User: What chemical problem does this site on the YjbQ family protein from Thermoprotei pose for a binder?

Model: It mixes small nonpolar side chains with exposed backbone and charged groups, spread over strands, loops and a helical stretch. A binder has to cover the greasy parts without burying polar atoms unpaired. Every structure here is a prediction, and every statement about binding is inferred from those structures, with nothing measured.

User: The target is: MPLGLRLARLTLDSPGYTAEDLTPAVLGLIRRQRLTNGVVTLYAASPGTAVVLIEYEPELLKDLEELIASLGGRSPVVSEALLGKEASAPVVRGSLETGRFKNFVFIDLSRSPGEKEVVAVLEGVFEGG

The starting minibinder, 63 residues forming two helices joined by a loop, is: NEIEKIALKIIEKKFKDMREIVKNSKKLTPKEKKQMLELLDRMEKRHKKIIEEIFKELELEEQ

The two are predicted to dock like this:
Amino acid sequence: MPLGLRLARLTLDSPGYTAEDLTPAVLGLIRRQRLTNGVVTLYAASPGTAVVLIEYEPELLKDLEELIASLGGRSPVVSEALLGKEASAPVVRGSLETGRFKNFVFIDLSRSPGEKEVVAVLEGVFEGG
Amino acid sequence: NEIEKIALKIIEKKFKDMREIVKNSKKLTPKEKKQMLELLDRMEKRHKKIIEEIFKELELEEQ
Repeated sequence: MPLGLRLARLTLDSPGYTAEDLTPAVLGLIRRQRLTNGVVTLYAASPGTAVVLIEYEPELLKDLEELIASLGGRSPVVSEALLGKEASAPVVRGSLETGRFKNFVFIDLSRSPGEKEVVAVLEGVFEGG
Repeated sequence: NEIEKIALKIIEKKFKDMREIVKNSKKLTPKEKKQMLELLDRMEKRHKKIIEEIFKELELEEQ
């Protein structure tokens, strides 16, 4: 089957300065879109936000905040690039292969409450309907 | 730019890890592995290009 590309938007209601595990939502997208073999990329489209593949723990948030603070004299765009505006993982036979103990985690460092957007890009082989 | 170099190395590590998952898969046929590895190669090039463009924009703004 030829390679395809599908986009989806995930809208999150963020209180500002928060982290959210997006892995369940990504698994739902893979299942609904019927991606069999390919790659899922999440892009944190809102300013001051990021998506990373990490173990989801509160203490890791503190470490990330300290890292961003150590870089904080630089442009917000540079800080976002290093933290990660995007994260990707392979999909094999419809299963997300993020590695053991790692999840897609949305991080909001903006301290601005409101709707935030993550774009999901699914690229690969889709099972036809 | 040292920060740009770090960002590019992070991308390289992410794609290296994904290639290892694909190469070591026992569920994929050789044809499927080839297809996914070619996809990963194209994706890595795109991600690196985006990072390079971002840092070019930052240099222009800081002047």

What happens when the binder takes Gln35Met, Met36Tyr and Arg46Asn?

Model: Predicted affinity falls, so the start remains the incumbent, the best design so far. In its second helix, Gln35 hydrogen-bonds to the target's Met1 backbone, Met36 lies against target Asn37 and Gly38, and Arg46 pairs with target Glu123. The candidate has no reliable placement, though lost polar pairing and added bulk are plausible causes.

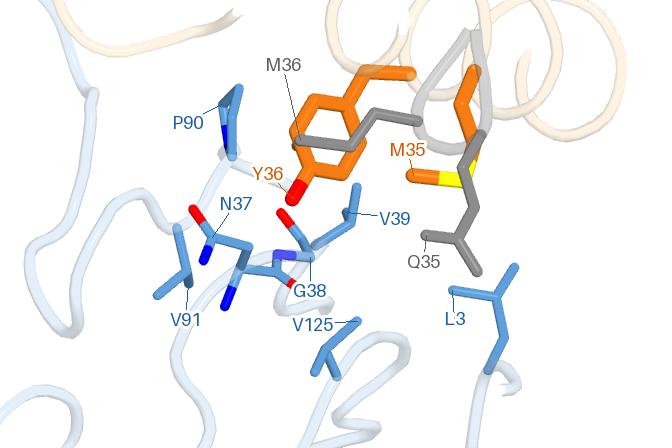
Met36Tyr and Gln35Met near target Leu3, Asn37 and Gly38, with old side chains gray, new ones orange and target residues blue. The close-ups each come from a single predicted structure, whose polar contacts are dashed; the text goes by what most predictions agree on, which may be fewer bonds.

User: What about Met18Tyr, Glu32Gln and Arg42Ala?

Model: This is computed to be unfavorable and is dropped. Met18, in the first helix, rests on target Ser88, Ala89 and Pro90, while Arg42 only grazes target Leu3. Glu32 forms a salt bridge with target Arg93, which neutral glutamine cannot reproduce. The new binding position is uncertain, so blame cannot be assigned.

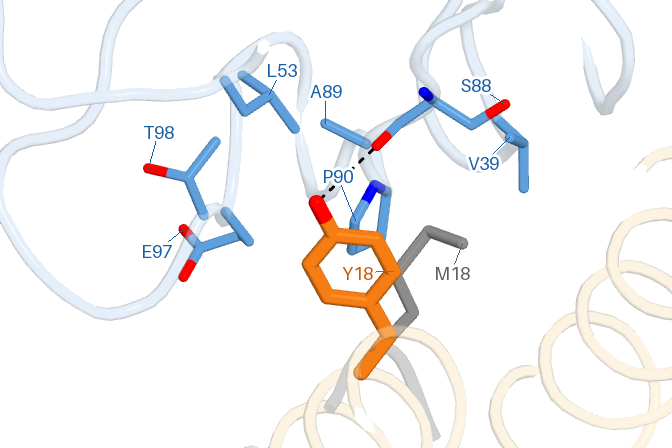
Met18Tyr beside target Ser88, Ala89 and Pro90.

User: And Met18Phe, Met36His and Ile51Val?

Model: They give a large predicted loss. Ile51 has no consistent target contact, but both methionines do. Rigid rings may fit less easily than those flexible chains, although no dependable complex emerges to show it.

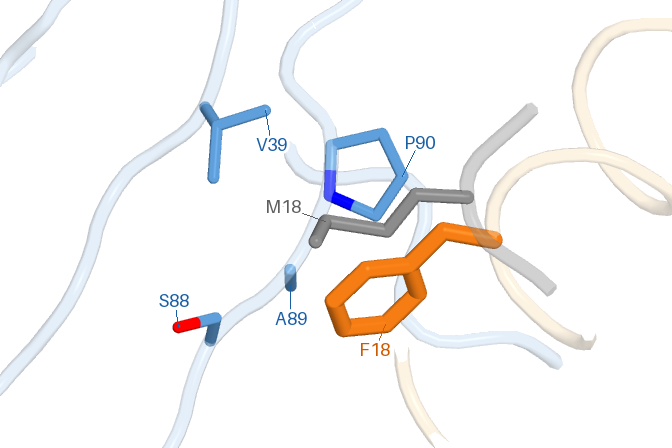
Met18Phe with target Val39, Ser88, Ala89 and Pro90.

User: How do Met36Asn and Leu39Met fare?

Model: Predicted affinity falls sharply, and the docking becomes uncertain. In the incumbent, Met36 covers target Asn37 and Gly38, and Leu39 leans on target Glu123. Asparagine is shorter and polar, and methionine lacks leucine's branch, so either could loosen this patch.

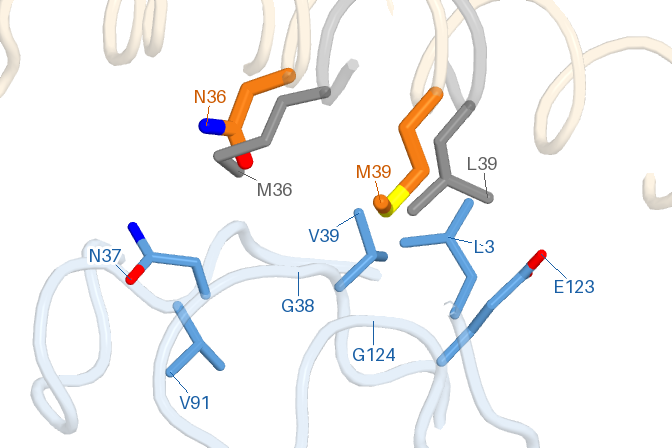
Leu39Met and Met36Asn near target Asn37, Gly38 and Glu123.

User: What follows from Glu32Leu with Leu40Glu?

Model: A large predicted loss follows, with no trustworthy bound arrangement. Leucine cannot keep Glu32's salt bridge to target Arg93, and glutamate puts a charge where Leu40 meets target Val39. Both look like chemical mismatches, but their effects are not separated.

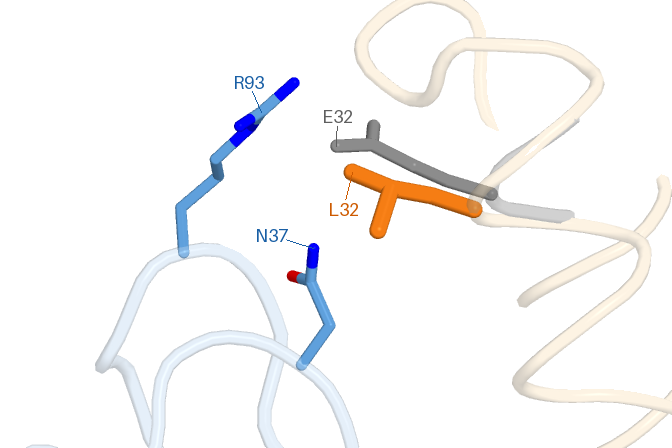
Glu32Leu near target Asn37 and Arg93, with the candidate laid onto the incumbent's pose.

User: What do Ala7Lys, Lys14Ile and Met18His do in the first helix?

Model: Predicted affinity rises, and this candidate becomes the incumbent. Ala7 hardly reaches target Leu82, whereas Lys7 lies against it and hydrogen-bonds to its backbone. His18 keeps contact with target Ala89 and Pro90 and adds a bond to the Ser88 backbone. Ile14 gives up lysine's bond to the target's Glu86 backbone and merely brushes Leu53.

Elsewhere, binder His47 gains a hydrogen bond to target Ser88, while binder Ile3 and Ile21 lose contact with target Val78 and Pro90, respectively. The new bonds probably outweigh the losses, but no single change can take the credit.

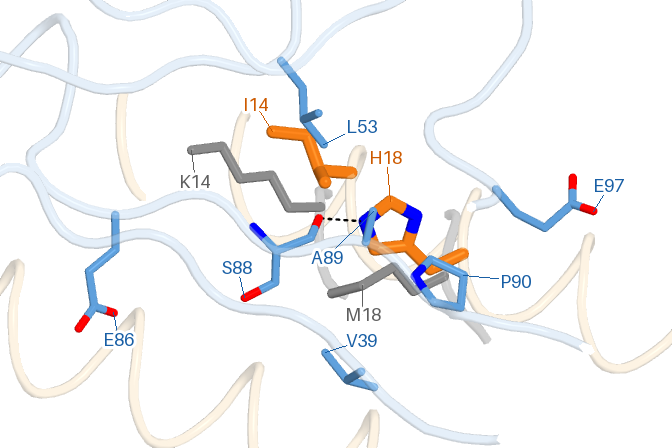
Met18His and Lys14Ile near target Leu53, Glu86, Ser88 and Pro90.

User: From there, what about His18Arg, Met36Val and Leu39Glu?

Model: The set is computed to be strongly unfavorable, and its placement is unresolved. Arginine may overshoot His18's bond to target Ser88, and valine has less reach than Met36. Leu39 sits against target Gly38, Val39 and Glu123, so glutamate there could bring like charges together.

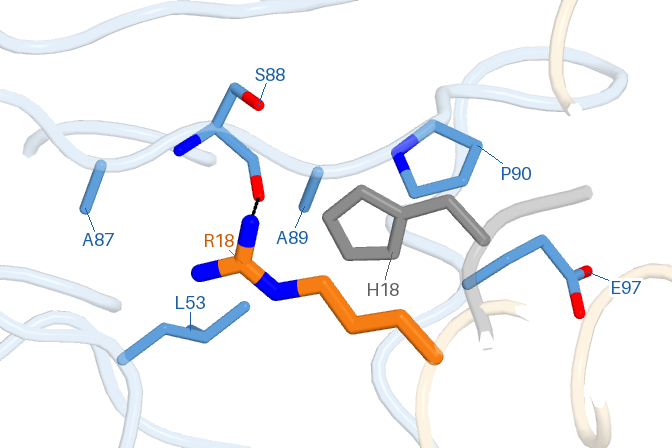
His18Arg beside target Ser88, Ala89, Pro90 and Glu97.

User: And Ile6Val, Leu40Tyr and Arg46His?

Model: Predicted affinity drops steeply. In this incumbent, Ile6 makes no lasting target contact and Arg46 only skims target Glu123. That casts suspicion on tyrosine crowding the spot where Leu40 meets target Val39, but there is no credible complex to confirm it.

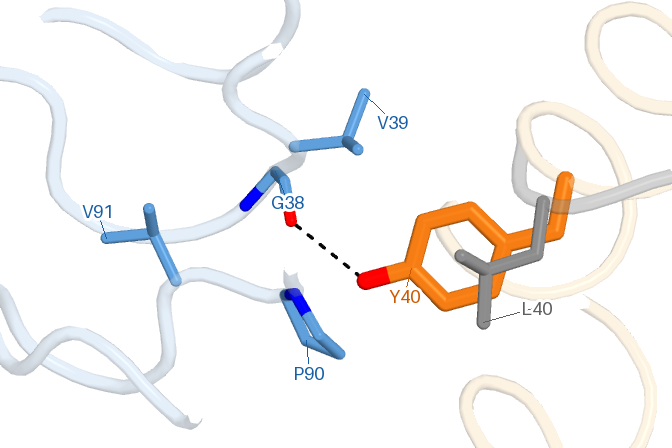
Leu40Tyr near target Gly38, Val39 and Pro90.

User: How does the second helix respond to Ile50His and Leu60Lys?

Model: The result is a predicted gain, and both changes are carried forward. Ile50 scarcely contacts target Glu86, while His50 hydrogen-bonds to it and nestles against both it and target Tyr43. A polar ring seems a better partner for that acid. Position 60 has no steady target contact either way, so histidine is the likelier contributor, though it is not isolated.

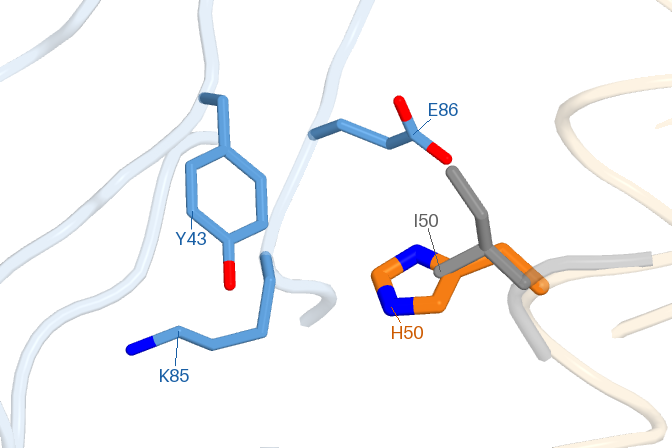
Ile50His with target Tyr43, Lys85 and Glu86.

User: What comes of Lys27Arg, Leu39Pro and His47Phe?

Model: They are computed to be very unfavorable, leaving no clear binding position. Lys27, in the loop, makes a backbone hydrogen bond with target Arg93, which arginine could in principle keep. Proline, however, tends to disrupt a helix, and phenylalanine cannot supply His47's bond to target Ser88.

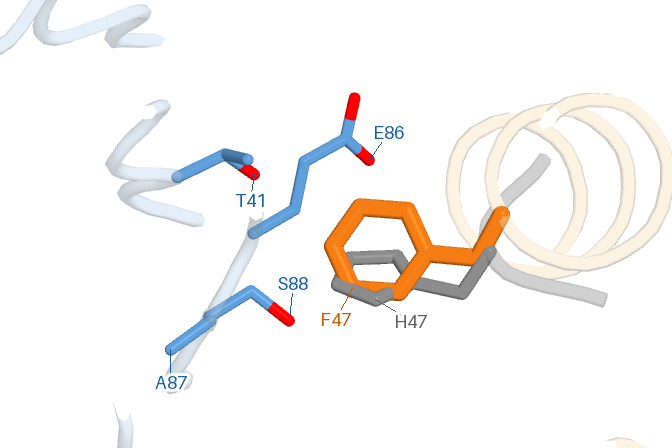
His47Phe near target Glu86, Ala87 and Ser88.

User: What about Lys27Leu with Leu39Phe?

Model: Predicted affinity falls a long way. Lys27 lies along target Arg93, and Leu39 fits against target Gly38, Val39 and Glu123. A branched chain in the loop or a bulky ring in the helix might spoil those fits, but the modelled placement is too doubtful to say.

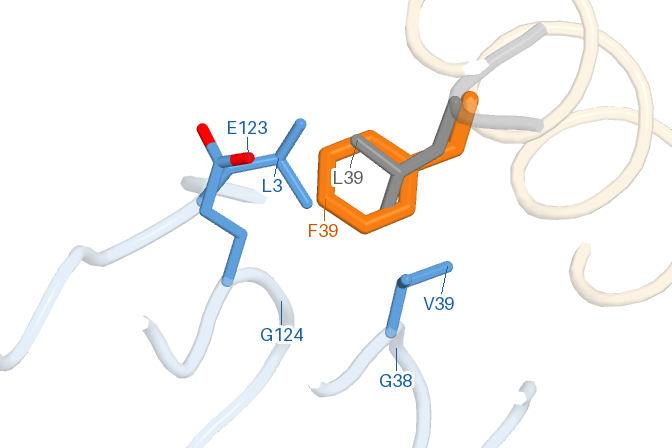
Leu39Phe beside target Gly38, Val39 and Glu123.

User: And His18Gln alone?

Model: Predicted affinity is essentially unchanged, so the incumbent keeps His18. Glutamine retains the bond to the target's Ser88 backbone and the contact with Pro90, but loses Ala89. Binder Lys27 picks up target Val92. This suggests that a hydrogen bond at the right reach matters more here than the ring.

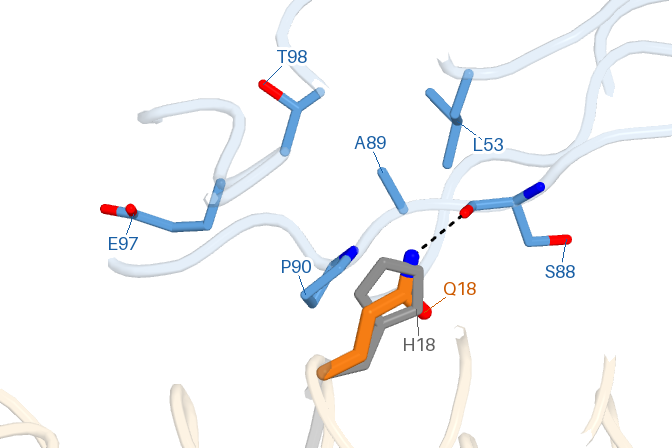
His18Gln with target Ser88, Ala89 and Pro90.

User: And His47Leu alone?

Model: That brings a large predicted loss. Leucine still touches target Glu86, but loses Ala87 and the hydrogen bond to Ser88. New contacts from binder Met36 to target Val92, and from binder Glu62 to target Arg74, do not compensate. Because this change stands alone, it is good evidence for histidine here, probably for its polar ring.

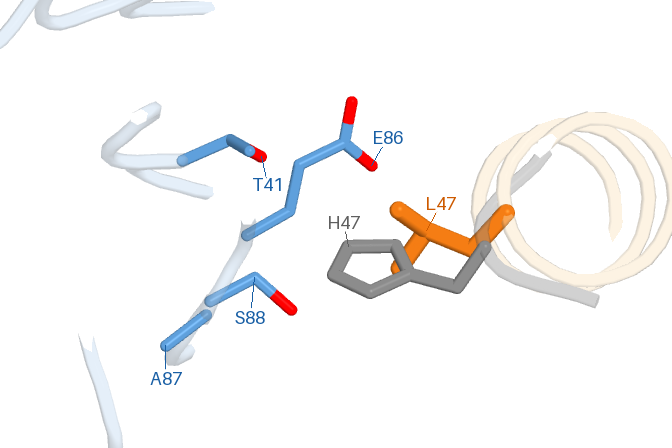
His47Leu beside target Glu86, Ala87 and Ser88.

User: How do Gln35Tyr, Leu39Lys and Arg42His compare?

Model: Together they are computed to be unfavorable. Tyr35 stays against target Leu3 but loses the bond to the Met1 backbone. Lys39 forms a salt bridge with target Glu123 and loses contact with Gly38, while His42 gives up the bridge that Arg42 makes to Glu123 in this incumbent.

Binder His18 also loses its bond to target Ser88, and binder Leu40 leaves target Val39. One salt bridge seems simply to replace another while the surrounding fit worsens.

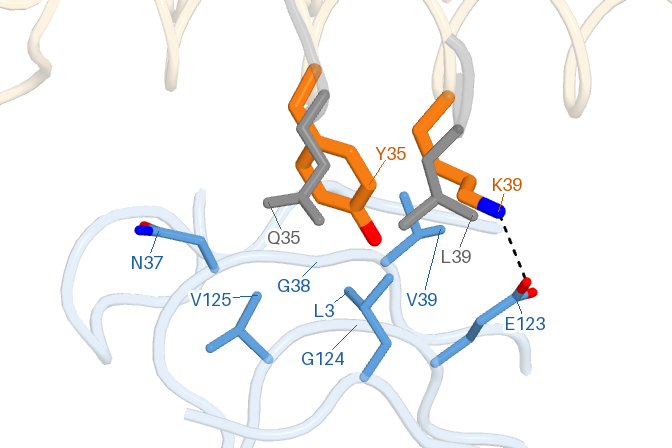
Leu39Lys and Gln35Tyr near target Leu3, Val39 and Glu123.

User: What about Leu28Arg and Gln35Glu?

Model: Predicted affinity falls heavily, with no convincing docked structure. Leu28, in the loop, covers target Val92, so arginine would put a charge on a nonpolar contact and near target Arg93. Glutamate lacks the amide donor that Gln35 may use to bond to the target's Met1 backbone. Either could be responsible.

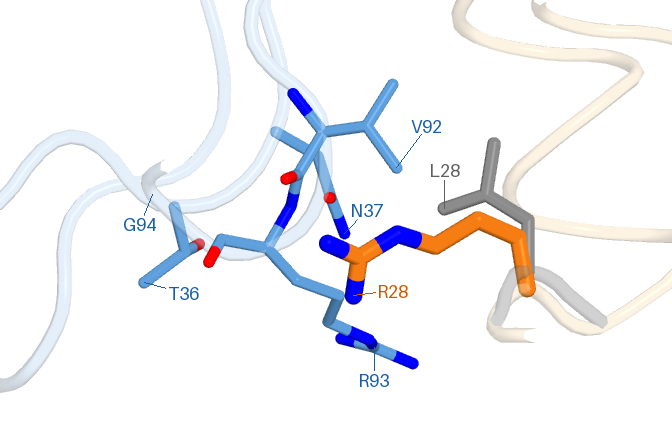
Leu28Arg near target Val92 and Arg93, with the candidate laid onto the incumbent's pose.

User: What does Met43Val do?

Model: It gives a large predicted gain and becomes part of the incumbent. Both side chains sit against target Val39 from the second helix, and binder Arg42 actually loses its salt bridge to target Glu123. The contacts therefore do not explain the gain. Compact valine may let the helix settle more comfortably against the target's strands.

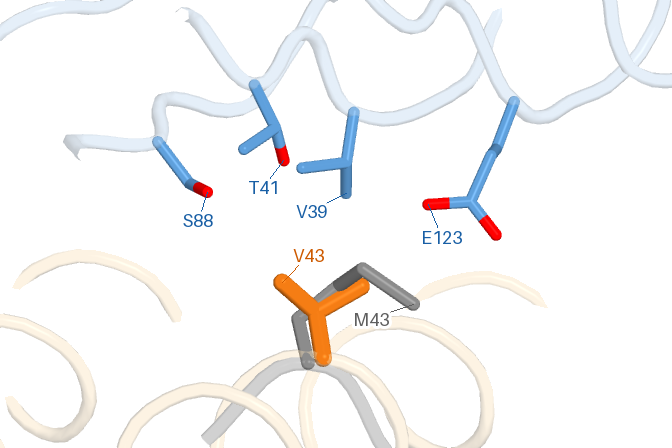
Met43Val with target Val39, Thr41, Ser88 and Glu123.

User: And Asp17Glu?

Model: It is computed to be about neutral and is not kept. Asp17, in the first helix, has no regular target partner, while the longer glutamate forms a salt bridge with target Lys102. Water may compete well enough for those charges that pairing them adds little.

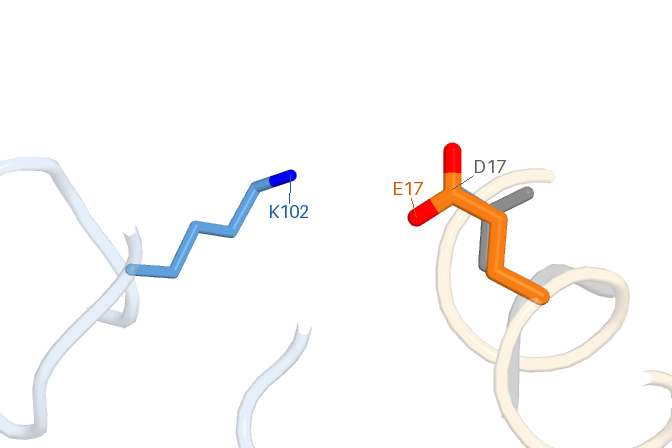
Asp17Glu and target Lys102.

User: What happens with Lys7Arg, Phe15Glu and His18Phe?

Model: The outcome is a predicted loss, so the incumbent stands. Lys7 by now bonds to the backbone of target Leu82 and Leu83, whereas Arg7 only brushes that stretch. Glu15 loses phenylalanine's faint contact with target Ser88. Phe18 spreads over target Leu53, Ala89, Pro90 and Thr98, but cannot bond to Ser88.

Binder His47 also loses target Ala87 and its Ser88 bond, while binder Lys27 and Leu58 gain target Val92 and Val78, respectively. Extra packing apparently fails to repay the lost hydrogen bonds.

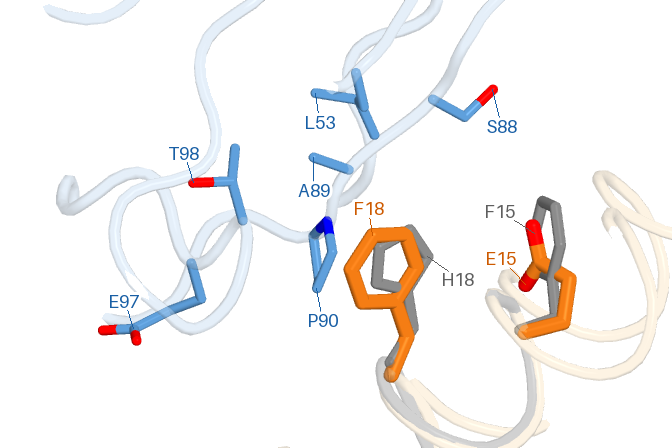
His18Phe and Phe15Glu near target Leu53, Ser88, Pro90 and Thr98.

User: Which design is best overall?

Model: It is the one carrying Ala7Lys, Lys14Ile, Met18His, Met43Val, Ile50His and Leu60Lys. Its predicted affinity is far above that of the start, and its interface is modelled with confidence.

Its sequence is: NEIEKIKLKIIEKIFKDHREIVKNSKKLTPKEKKQMLELLDRVEKRHKKHIEEIFKELEKEEQ

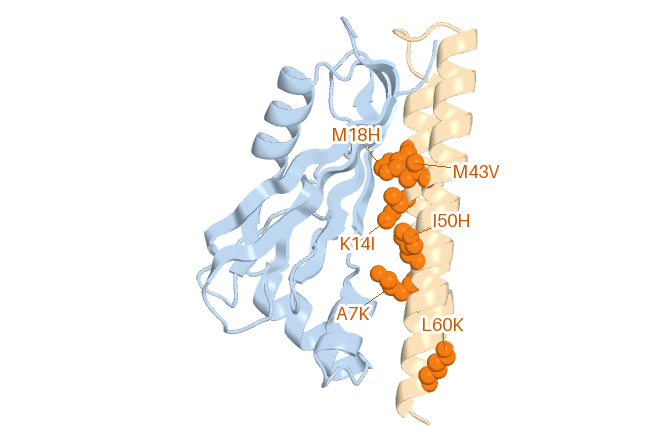
The final complex, with the target pale blue, the binder pale orange and side chains that differ from the start as orange spheres.

User: So what does this target want from a binder?

Model: The predictions favor polar side chains along the target's Glu86 to Pro90 strand. That means histidine at binder position 47 for Ser88, histidine or glutamine at 18 for the Ser88 backbone, and probably histidine at 50 for Glu86. Lysine at 7 appears to suit the backbone of target Leu82 and Leu83.

Around target Gly38 and Val39, they favor modest nonpolar side chains, most clearly valine at binder position 43, alongside Met36, Leu39 and Leu40. Binder Leu28 covers target Val92, and binder Ile3, Ile54, Phe55 and Leu58 line the target's helical stretch. Binder Glu32, Gln35 and Arg46 pair with target Arg93, the Met1 backbone and Glu123, respectively.

The predictions argue against swapping the hydrogen-bonding residues for purely nonpolar ones, and against putting charges or bulky rings at 36, 39 or 40. Most of those warnings come from combined changes, so they are less certain than the single-change results at 43 and 47. An added salt bridge does not by itself ensure a predicted gain.